Fitting a nanobody to an SMI1/KNR4 family protein

This site on an SMI1/KNR4 family protein mixes acidic and basic side chains with aromatic rings and glycine-containing loops. A binder has to cover the nonpolar surfaces while offering partners to the polar groups it takes away from water.

Target sequence: MNIKSISGVAEINKGATQNELISLEVQLGNSIPSEYRTLLENANGFALKNGLIVYPTAEIFERNETFEVTEYAPGYLAIGDDSGGRAILISIEGNGVYLVDQGSMDPDEFELLSPTLSDWILQGCKLV

Starting nanobody: EVQLVESGGGVVQPGGSLRLSCAASGFTVSNFRMSWVRQAPGKGPEWVSSILSSGSLKLYADSVKGRFTISRDNSKNTLYLQMNSLRPEDTALYYCAKEANRLKGEEGYSSQGTLVTVSS

Here is the predicted structure of the unmutated complex.
Amino acid sequence: MNIKSISGVAEINKGATQNELISLEVQLGNSIPSEYRTLLENANGFALKNGLIVYPTAEIFERNETFEVTEYAPGYLAIGDDSGGRAILISIEGNGVYLVDQGSMDPDEFELLSPTLSDWILQGCKLV
Amino acid sequence: EVQLVESGGGVVQPGGSLRLSCAASGFTVSNFRMSWVRQAPGKGPEWVSSILSSGSLKLYADSVKGRFTISRDNSKNTLYLQMNSLRPEDTALYYCAKEANRLKGEEGYSSQGTLVTVSS
Repeated sequence: MNIKSISGVAEINKGATQNELISLEVQLGNSIPSEYRTLLENANGFALKNGLIVYPTAEIFERNETFEVTEYAPGYLAIGDDSGGRAILISIEGNGVYLVDQGSMDPDEFELLSPTLSDWILQGCKLV
Repeated sequence: EVQLVESGGGVVQPGGSLRLSCAASGFTVSNFRMSWVRQAPGKGPEWVSSILSSGSLKLYADSVKGRFTISRDNSKNTLYLQMNSLRPEDTALYYCAKEANRLKGEEGYSSQGTLVTVSS
């Protein structure tokens, strides 16, 4: 995954350490999907000029608690937001990348952004 | 009772520096995304900078990147904006804001603002 080649990168952190990834998985009580682990190893949080934020490891657990993801969208993980009231989610067991209104967090209202996280990154993290 | 009280505004010459403070009460700043917003005379609000709840990612508008630094002091429950290399176009009312939580029905809060005037 090449985050620096995405058009409109505003901020990018260096990759997460193995200790940071282990700490995240302990906080979540689950392994994270391998593509997501690879993303975080390449950039431990980044932002685009269009307002997209992909969370660093230190933010992920707290954001998922704030959005109550385990209650409203079990089986999903919030990995970012658009800075405009919508959250970006991935499936823990599946492959899709989704967008949802933070006020609902309802899986019936998820919009599919990409069939996989790798494809989503390759296409520039589009929100449409 | 949530309150945000800002200070540190004033008049400064171009190229000067100011440090804005925003003291929070009724909530813990490190639990929320916190932002600085400014409003120039006769214009709408303009987002300036944000710090994520963990503090591990800091974001800046292009117009201030490299000149402004957002930070916080958790022991004082206070948000800061260090503004360097100030320009006349930075003249605005600056206020801090706490993120809303729309799922839990928690409203966002904004301070009343502190005036920064960069006079040529």

Residues are numbered sequentially along each chain, not by an antibody scheme. Every structure here is computed, and every verdict on binding is drawn from those models rather than from measurement.

At the start, nanobody residues 52 to 59 lie against a target patch that includes Ile53, Pro56 and Glu59, while nanobody residues 99 to 104 meet the region around target Phe67 and Glu68. Each variant is made from the best design so far, called the baseline, and compared with it.

1. Problem: What happens when the nanobody takes two replacements, Arg102 to Tyr and Leu103 to Arg? Solution: The pair is predicted to boost binding greatly and joins the baseline. Arg102 makes a salt bridge to target Asp101 and a hydrogen bond to the Gly85 backbone, whereas tyrosine rests against target Gly84, Gly85 and Gln102. Leu103 lies against target Phe67, Glu68, Tyr72 and Met105. Arginine there still touches both rings, pairs its charge with Glu68, and hydrogen bonds to the target backbone at Phe67, Gln102, Gly103 and Ser104. Both look like good fits, but this variant cannot divide the credit.

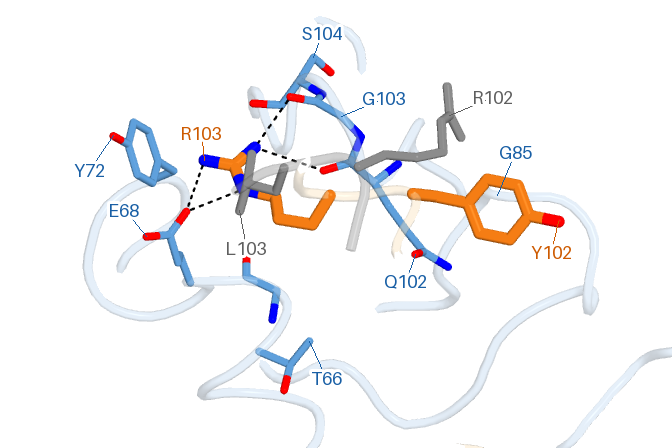
Arg102 to Tyr and Leu103 to Arg, with old side chains in gray, new ones in orange, and target residues including Phe67, Glu68, Gly85 and Gln102 in blue. In every panel, a dashed line is a polar contact in that particular model; the text goes by what most predictions agree on, which may be fewer bonds.

2. Problem: What does an acidic replacement, Tyr102 to Glu, do? Solution: Predicted binding diminishes sharply, so tyrosine stays. Its contacts with target Gly84, Gly85 and Gln102 vanish, and glutamate finds no lasting partner. Glycines leave their backbone exposed, a surface that probably suits a flat ring better than a carboxylate.

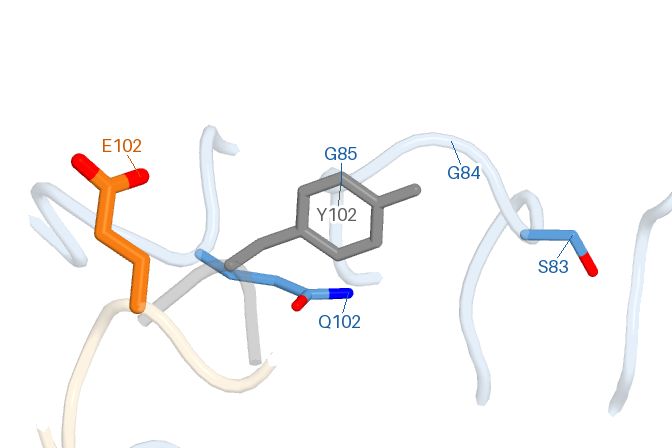
Tyr102 to Glu beside target Ser83, Gly84, Gly85 and Gln102.

3. Problem: How does the nanobody respond to Arg103 to Tyr? Solution: This is predicted to diminish binding greatly, and the baseline stands. Tyrosine cannot be placed reliably in the model, so its contacts are unknown. It lacks the positive charge that arginine offers target Glu68 and has fewer hydrogen bond donors for the target backbone, which may explain the loss.

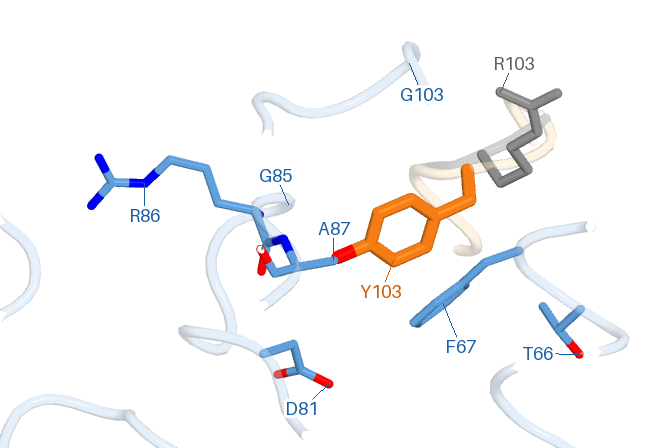
Arg103 to Tyr with target residues including Thr66, Phe67, Asp81 and Gly103.

4. Problem: What follows from removing a side chain, with Ser53 to Gly? Solution: Modelled binding gets a boost, and glycine enters the baseline. Serine hydrogen bonds to target Glu59 through both backbone and side chain, while glycine keeps only the backbone bond. The hydroxyl seems dispensable, though the contacts do not explain why removing it helps.

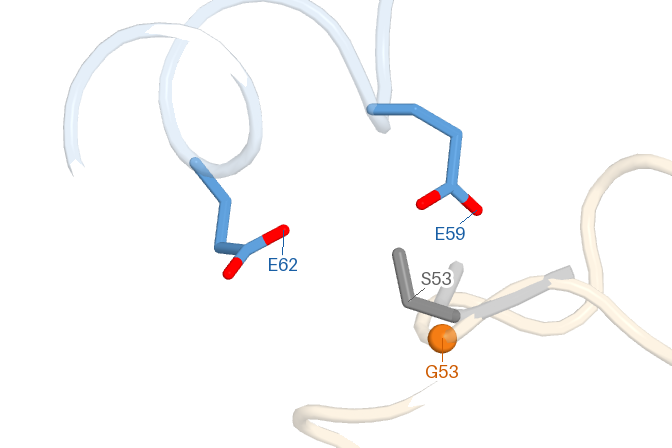
Ser53 to Gly beside target Glu59 and Glu62.

5. Problem: How does an aliphatic replacement, Tyr102 to Leu, fare? Solution: It is expected to diminish binding steeply and is dropped. Of tyrosine's three target partners, leucine retains only Gly85. The nanobody's neighbouring Arg103 also trades its hydrogen bond to the target Gln102 backbone for simple packing. Hydrophobicity alone apparently cannot stand in for the broad ring.

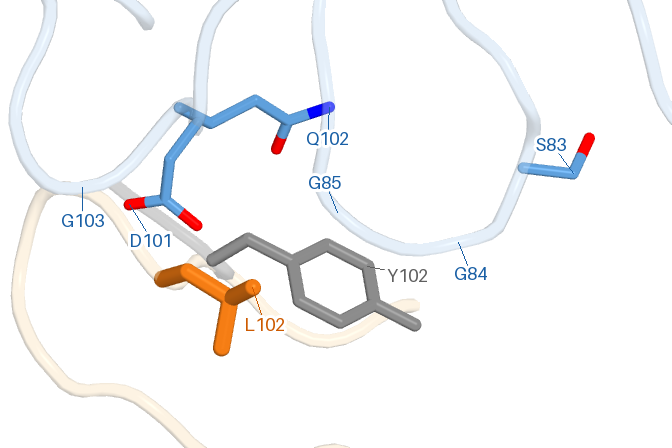
Tyr102 to Leu near target Gly84, Gly85, Asp101 and Gln102.

6. Problem: What about a small amide, with Tyr102 to Asn? Solution: Computed binding is greatly diminished, leaving the baseline unchanged. Where tyrosine lies against the target loops, asparagine only grazes Gly85, Gln102 and Gly103, probably because it is too small to cover them. A new salt bridge from nanobody Lys65 to target Glu11 does not make up the difference.

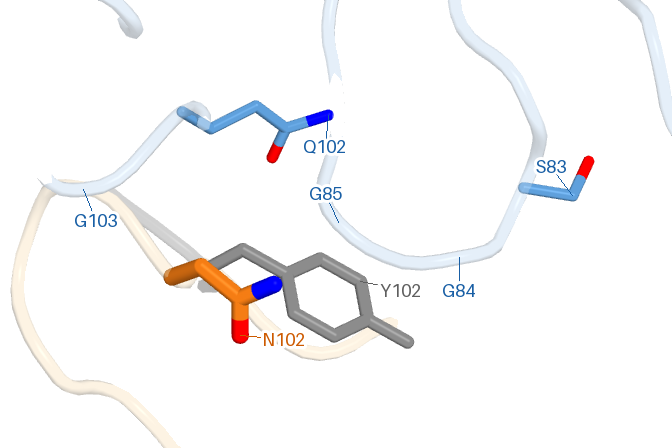
Tyr102 to Asn near target Gly84, Gly85, Gln102 and Gly103.

7. Problem: What is the effect of adding a charge through Leu52 to Lys? Solution: The replacement is predicted to diminish binding severely, so leucine remains. Leucine nestles against target Ile53, Pro56 and Glu59, while the model gives lysine no trustworthy position. Despite the nearby acid, a charge may be costly to bury against this partly nonpolar patch.

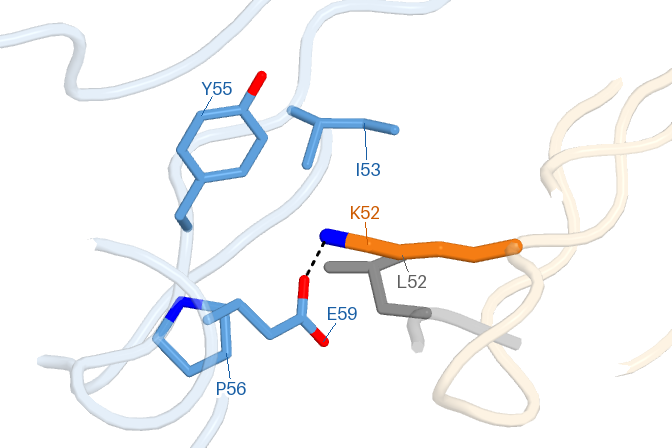
Leu52 to Lys with target Ile53, Tyr55, Pro56 and Glu59.

8. Problem: How do Gly53 to Ile and Lys104 to Ile work together? Solution: They diminish predicted binding, and neither is kept. Nanobody Ile53 touches target Glu59 and Arg63 but loses glycine's backbone hydrogen bond. Ile104 gives up lysine's salt bridge to target Glu68 and makes no stable contact. The bridge from nanobody Glu99 to target Arg63 also goes. Lost polar contacts may be the cause, but either replacement could be responsible.

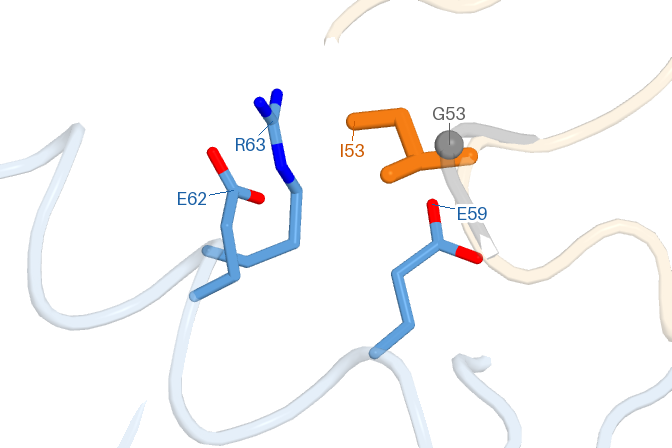
Gly53 to Ile beside target Glu59, Glu62 and Arg63.

9. Problem: What comes of combining Tyr102 to Gln with Lys104 to Tyr? Solution: Binding is predicted to diminish greatly, and the baseline holds. The new glutamine keeps only target Gly85 among the ring's partners, while Tyr104 merely brushes target Glu68, where lysine forms a salt bridge. Both positions lose contacts, so the cost cannot be assigned to one.

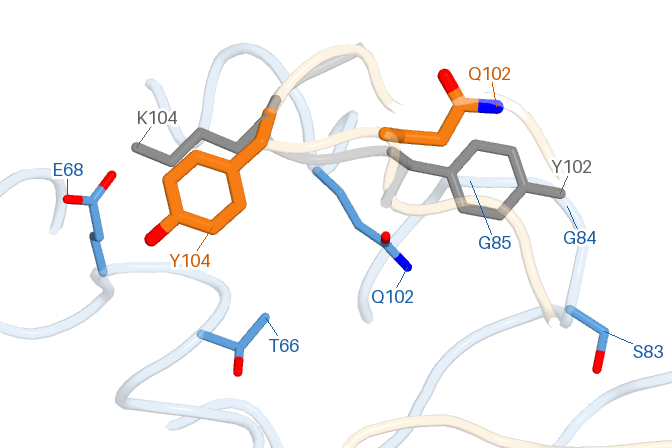
Tyr102 to Gln and Lys104 to Tyr with target Thr66, Glu68, Gly85 and Gln102.

10. Problem: What does trimming a hydroxyl, with Ser56 to Ala, do? Solution: Predicted binding is essentially unchanged, and serine stays. Alanine preserves the backbone hydrogen bond to target Asn13 and the contact with target Pro56. Only the side-chain bond to target Glu59 goes, which suggests that it contributes little.

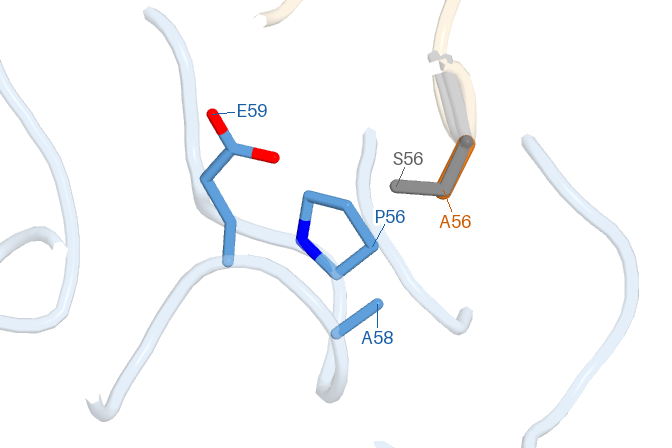
Ser56 to Ala beside target Pro56, Ala58 and Glu59.

11. Problem: How does a neutral replacement, Arg103 to Gln, compare? Solution: It strongly diminishes modelled binding and is set aside. Glutamine lies against target Phe67, Glu68 and Tyr72 but makes neither arginine's salt bridge nor its hydrogen bonds to the target backbone. Nearby, nanobody Tyr102 loses target Gly84, and Lys104 loses its bridge to target Glu68. Filling this space seems insufficient without arginine's polar network.

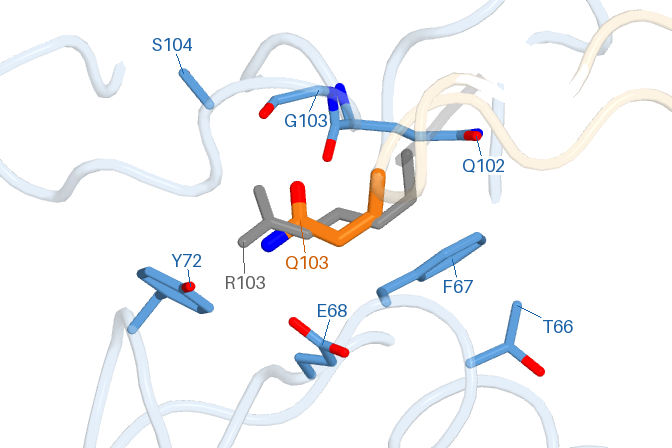
Arg103 to Gln among target Phe67, Glu68, Tyr72, Gln102, Gly103 and Ser104.

12. Problem: What happens with an added amide, Gly53 to Asn? Solution: This variant is predicted to boost binding and becomes the baseline. Glycine's backbone bond to target Glu59 gives way to a hydrogen bond from asparagine to target Glu62. The amide is a good donor for a carboxylate, which may outweigh both that loss and the broken salt bridge between nanobody Glu99 and target Arg63.

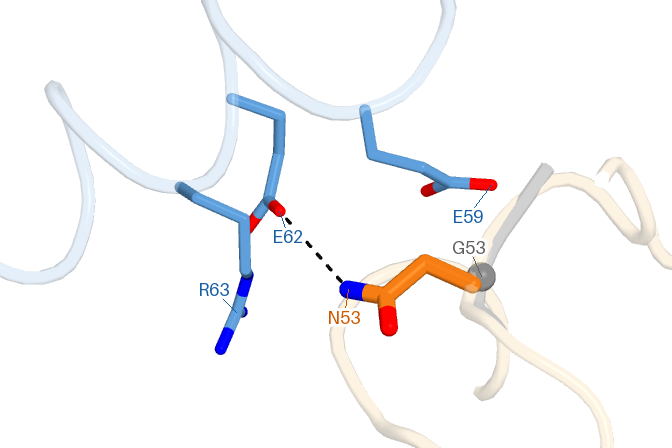
Gly53 to Asn beside target Glu59, Glu62 and Arg63.

13. Problem: What does a basic replacement, Gly55 to Arg, bring? Solution: Expected binding diminishes sharply, so glycine is retained. Glycine only skims target Glu59, and arginine settles on no target residue. Nanobody Ser56 loses its hydrogen bond to target Glu59, Leu57 its contact with target Pro56, and Asn31 its backbone bond to target Arg63. The side chain may be distorting the nanobody's own loop.

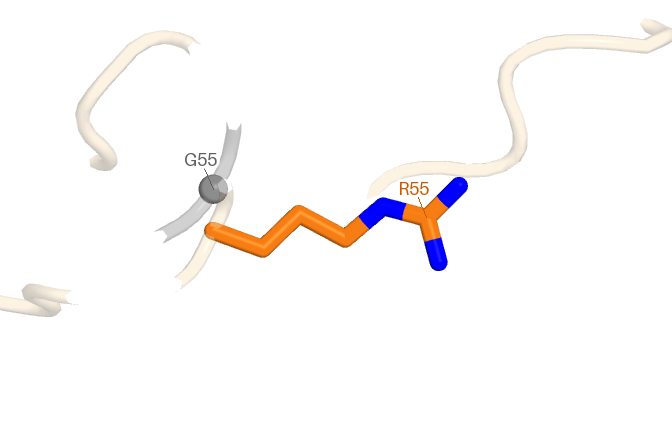
Gly55 to Arg, with no target residue near enough to draw.

14. Problem: How does a branched, polar side chain behave in Tyr102 to Thr? Solution: The prediction is greatly diminished binding, and tyrosine stays. Packing against target Gly84, Gly85 and Gln102 shrinks to faint contact with target Gln102 and Gly103. Contacts gained elsewhere do not compensate, suggesting that a hydroxyl without the ring is not enough.

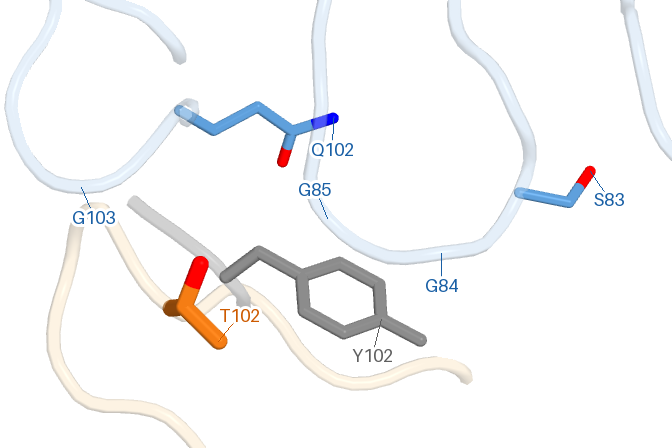
Tyr102 to Thr near target Gly84, Gly85, Gln102 and Gly103.

15. Problem: With Asn53 now in the nanobody, what does Tyr102 to Leu do? Solution: Again it is predicted to diminish binding greatly and is not kept. Leucine makes only glancing contact with target Gly85, Gln102 and Gly103, and nanobody Arg103 loses its hydrogen bond to the target Phe67 backbone. The ring may both cover the target loops and help position its neighbour.

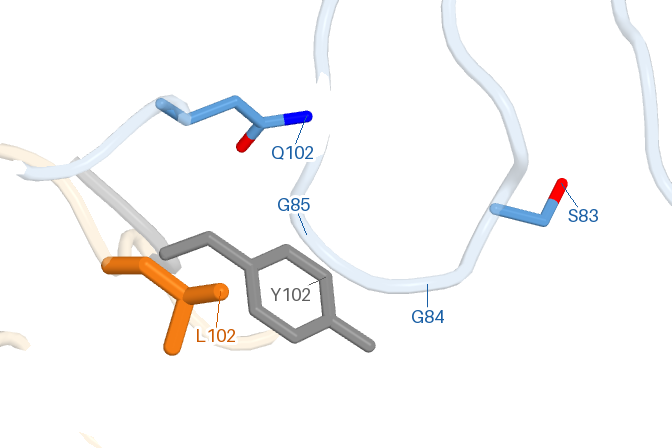
Tyr102 to Leu beside target Ser83, Gly84, Gly85 and Gln102.

16. Problem: What results from a larger nonpolar side chain, with Val29 to Phe? Solution: It boosts predicted binding and is carried forward. Neither residue makes lasting contact with the target, so the interface does not explain the gain. Phenylalanine might pack within the nanobody and steady its loops, but that is conjecture.

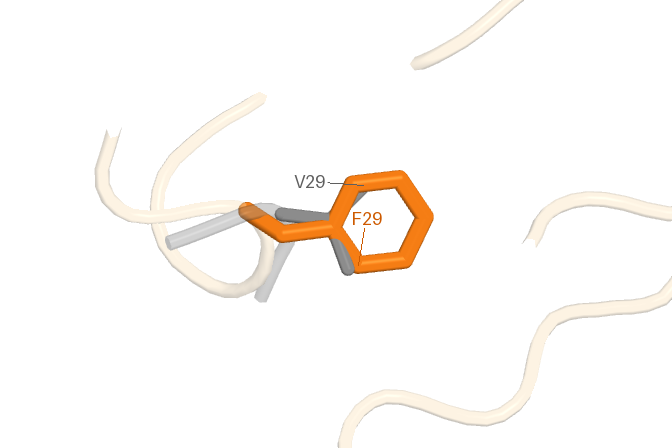
Val29 to Phe, with no target residue close enough to show.

17. Problem: How does an aromatic replacement, Gly55 to Tyr, turn out? Solution: Computed binding diminishes markedly, a large loss that leaves glycine in place. Its light touch on target Glu59 disappears, and tyrosine gains no stable partner. As with arginine here, nanobody Ser56 loses its bond to target Glu59 and Leu57 leaves target Pro56. Although other contacts appear, the repeated pattern suggests that the loop depends on glycine's small size or backbone flexibility.

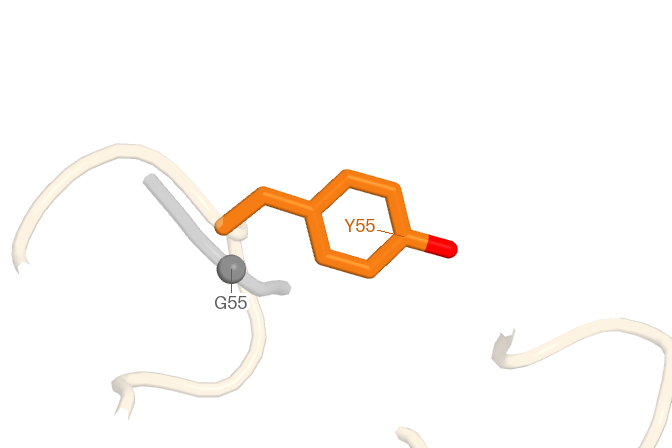
Gly55 to Tyr, with no target residue near enough to appear.

The best design overall is variant 16, which carries Val29 to Phe, Ser53 to Asn, Arg102 to Tyr and Leu103 to Arg. It is predicted to bind far better than the start, and its interface is modelled with confidence.

Final nanobody: EVQLVESGGGVVQPGGSLRLSCAASGFTFSNFRMSWVRQAPGKGPEWVSSILNSGSLKLYADSVKGRFTISRDNSKNTLYLQMNSLRPEDTALYYCAKEANYRKGEEGYSSQGTLVTVSS

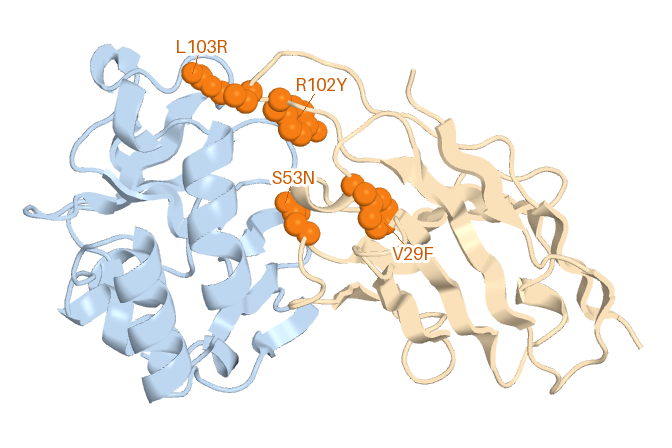
The whole final complex, with the target in pale blue, the nanobody in pale orange, and side chains that differ from the start as orange spheres.

For this target, the predictions favor a binder anchored by tyrosine at 102 and arginine at 103. The tyrosine covers target Gly84, Gly85 and Gln102 and hydrogen bonds to the Ser83 backbone. The arginine lies against target Phe67, pairs with Glu68 and bonds to the surrounding backbone. Acidic, aliphatic or small polar residues at binder position 102 are disfavored, as are the neutral replacements tried at 103.

At the other patch, the models favor a nonpolar leucine at binder position 52 against target Ile53 and Pro56, asparagine at binder position 53 to reach target Glu62, and glycine at binder position 55. The binder tolerates serine or alanine at 56, and phenylalanine is preferred to valine at 29, outside the contact surface. The predictions argue against lysine at 52 and bulky side chains at 55: a nearby acid on the target is not reason enough to add a positive charge.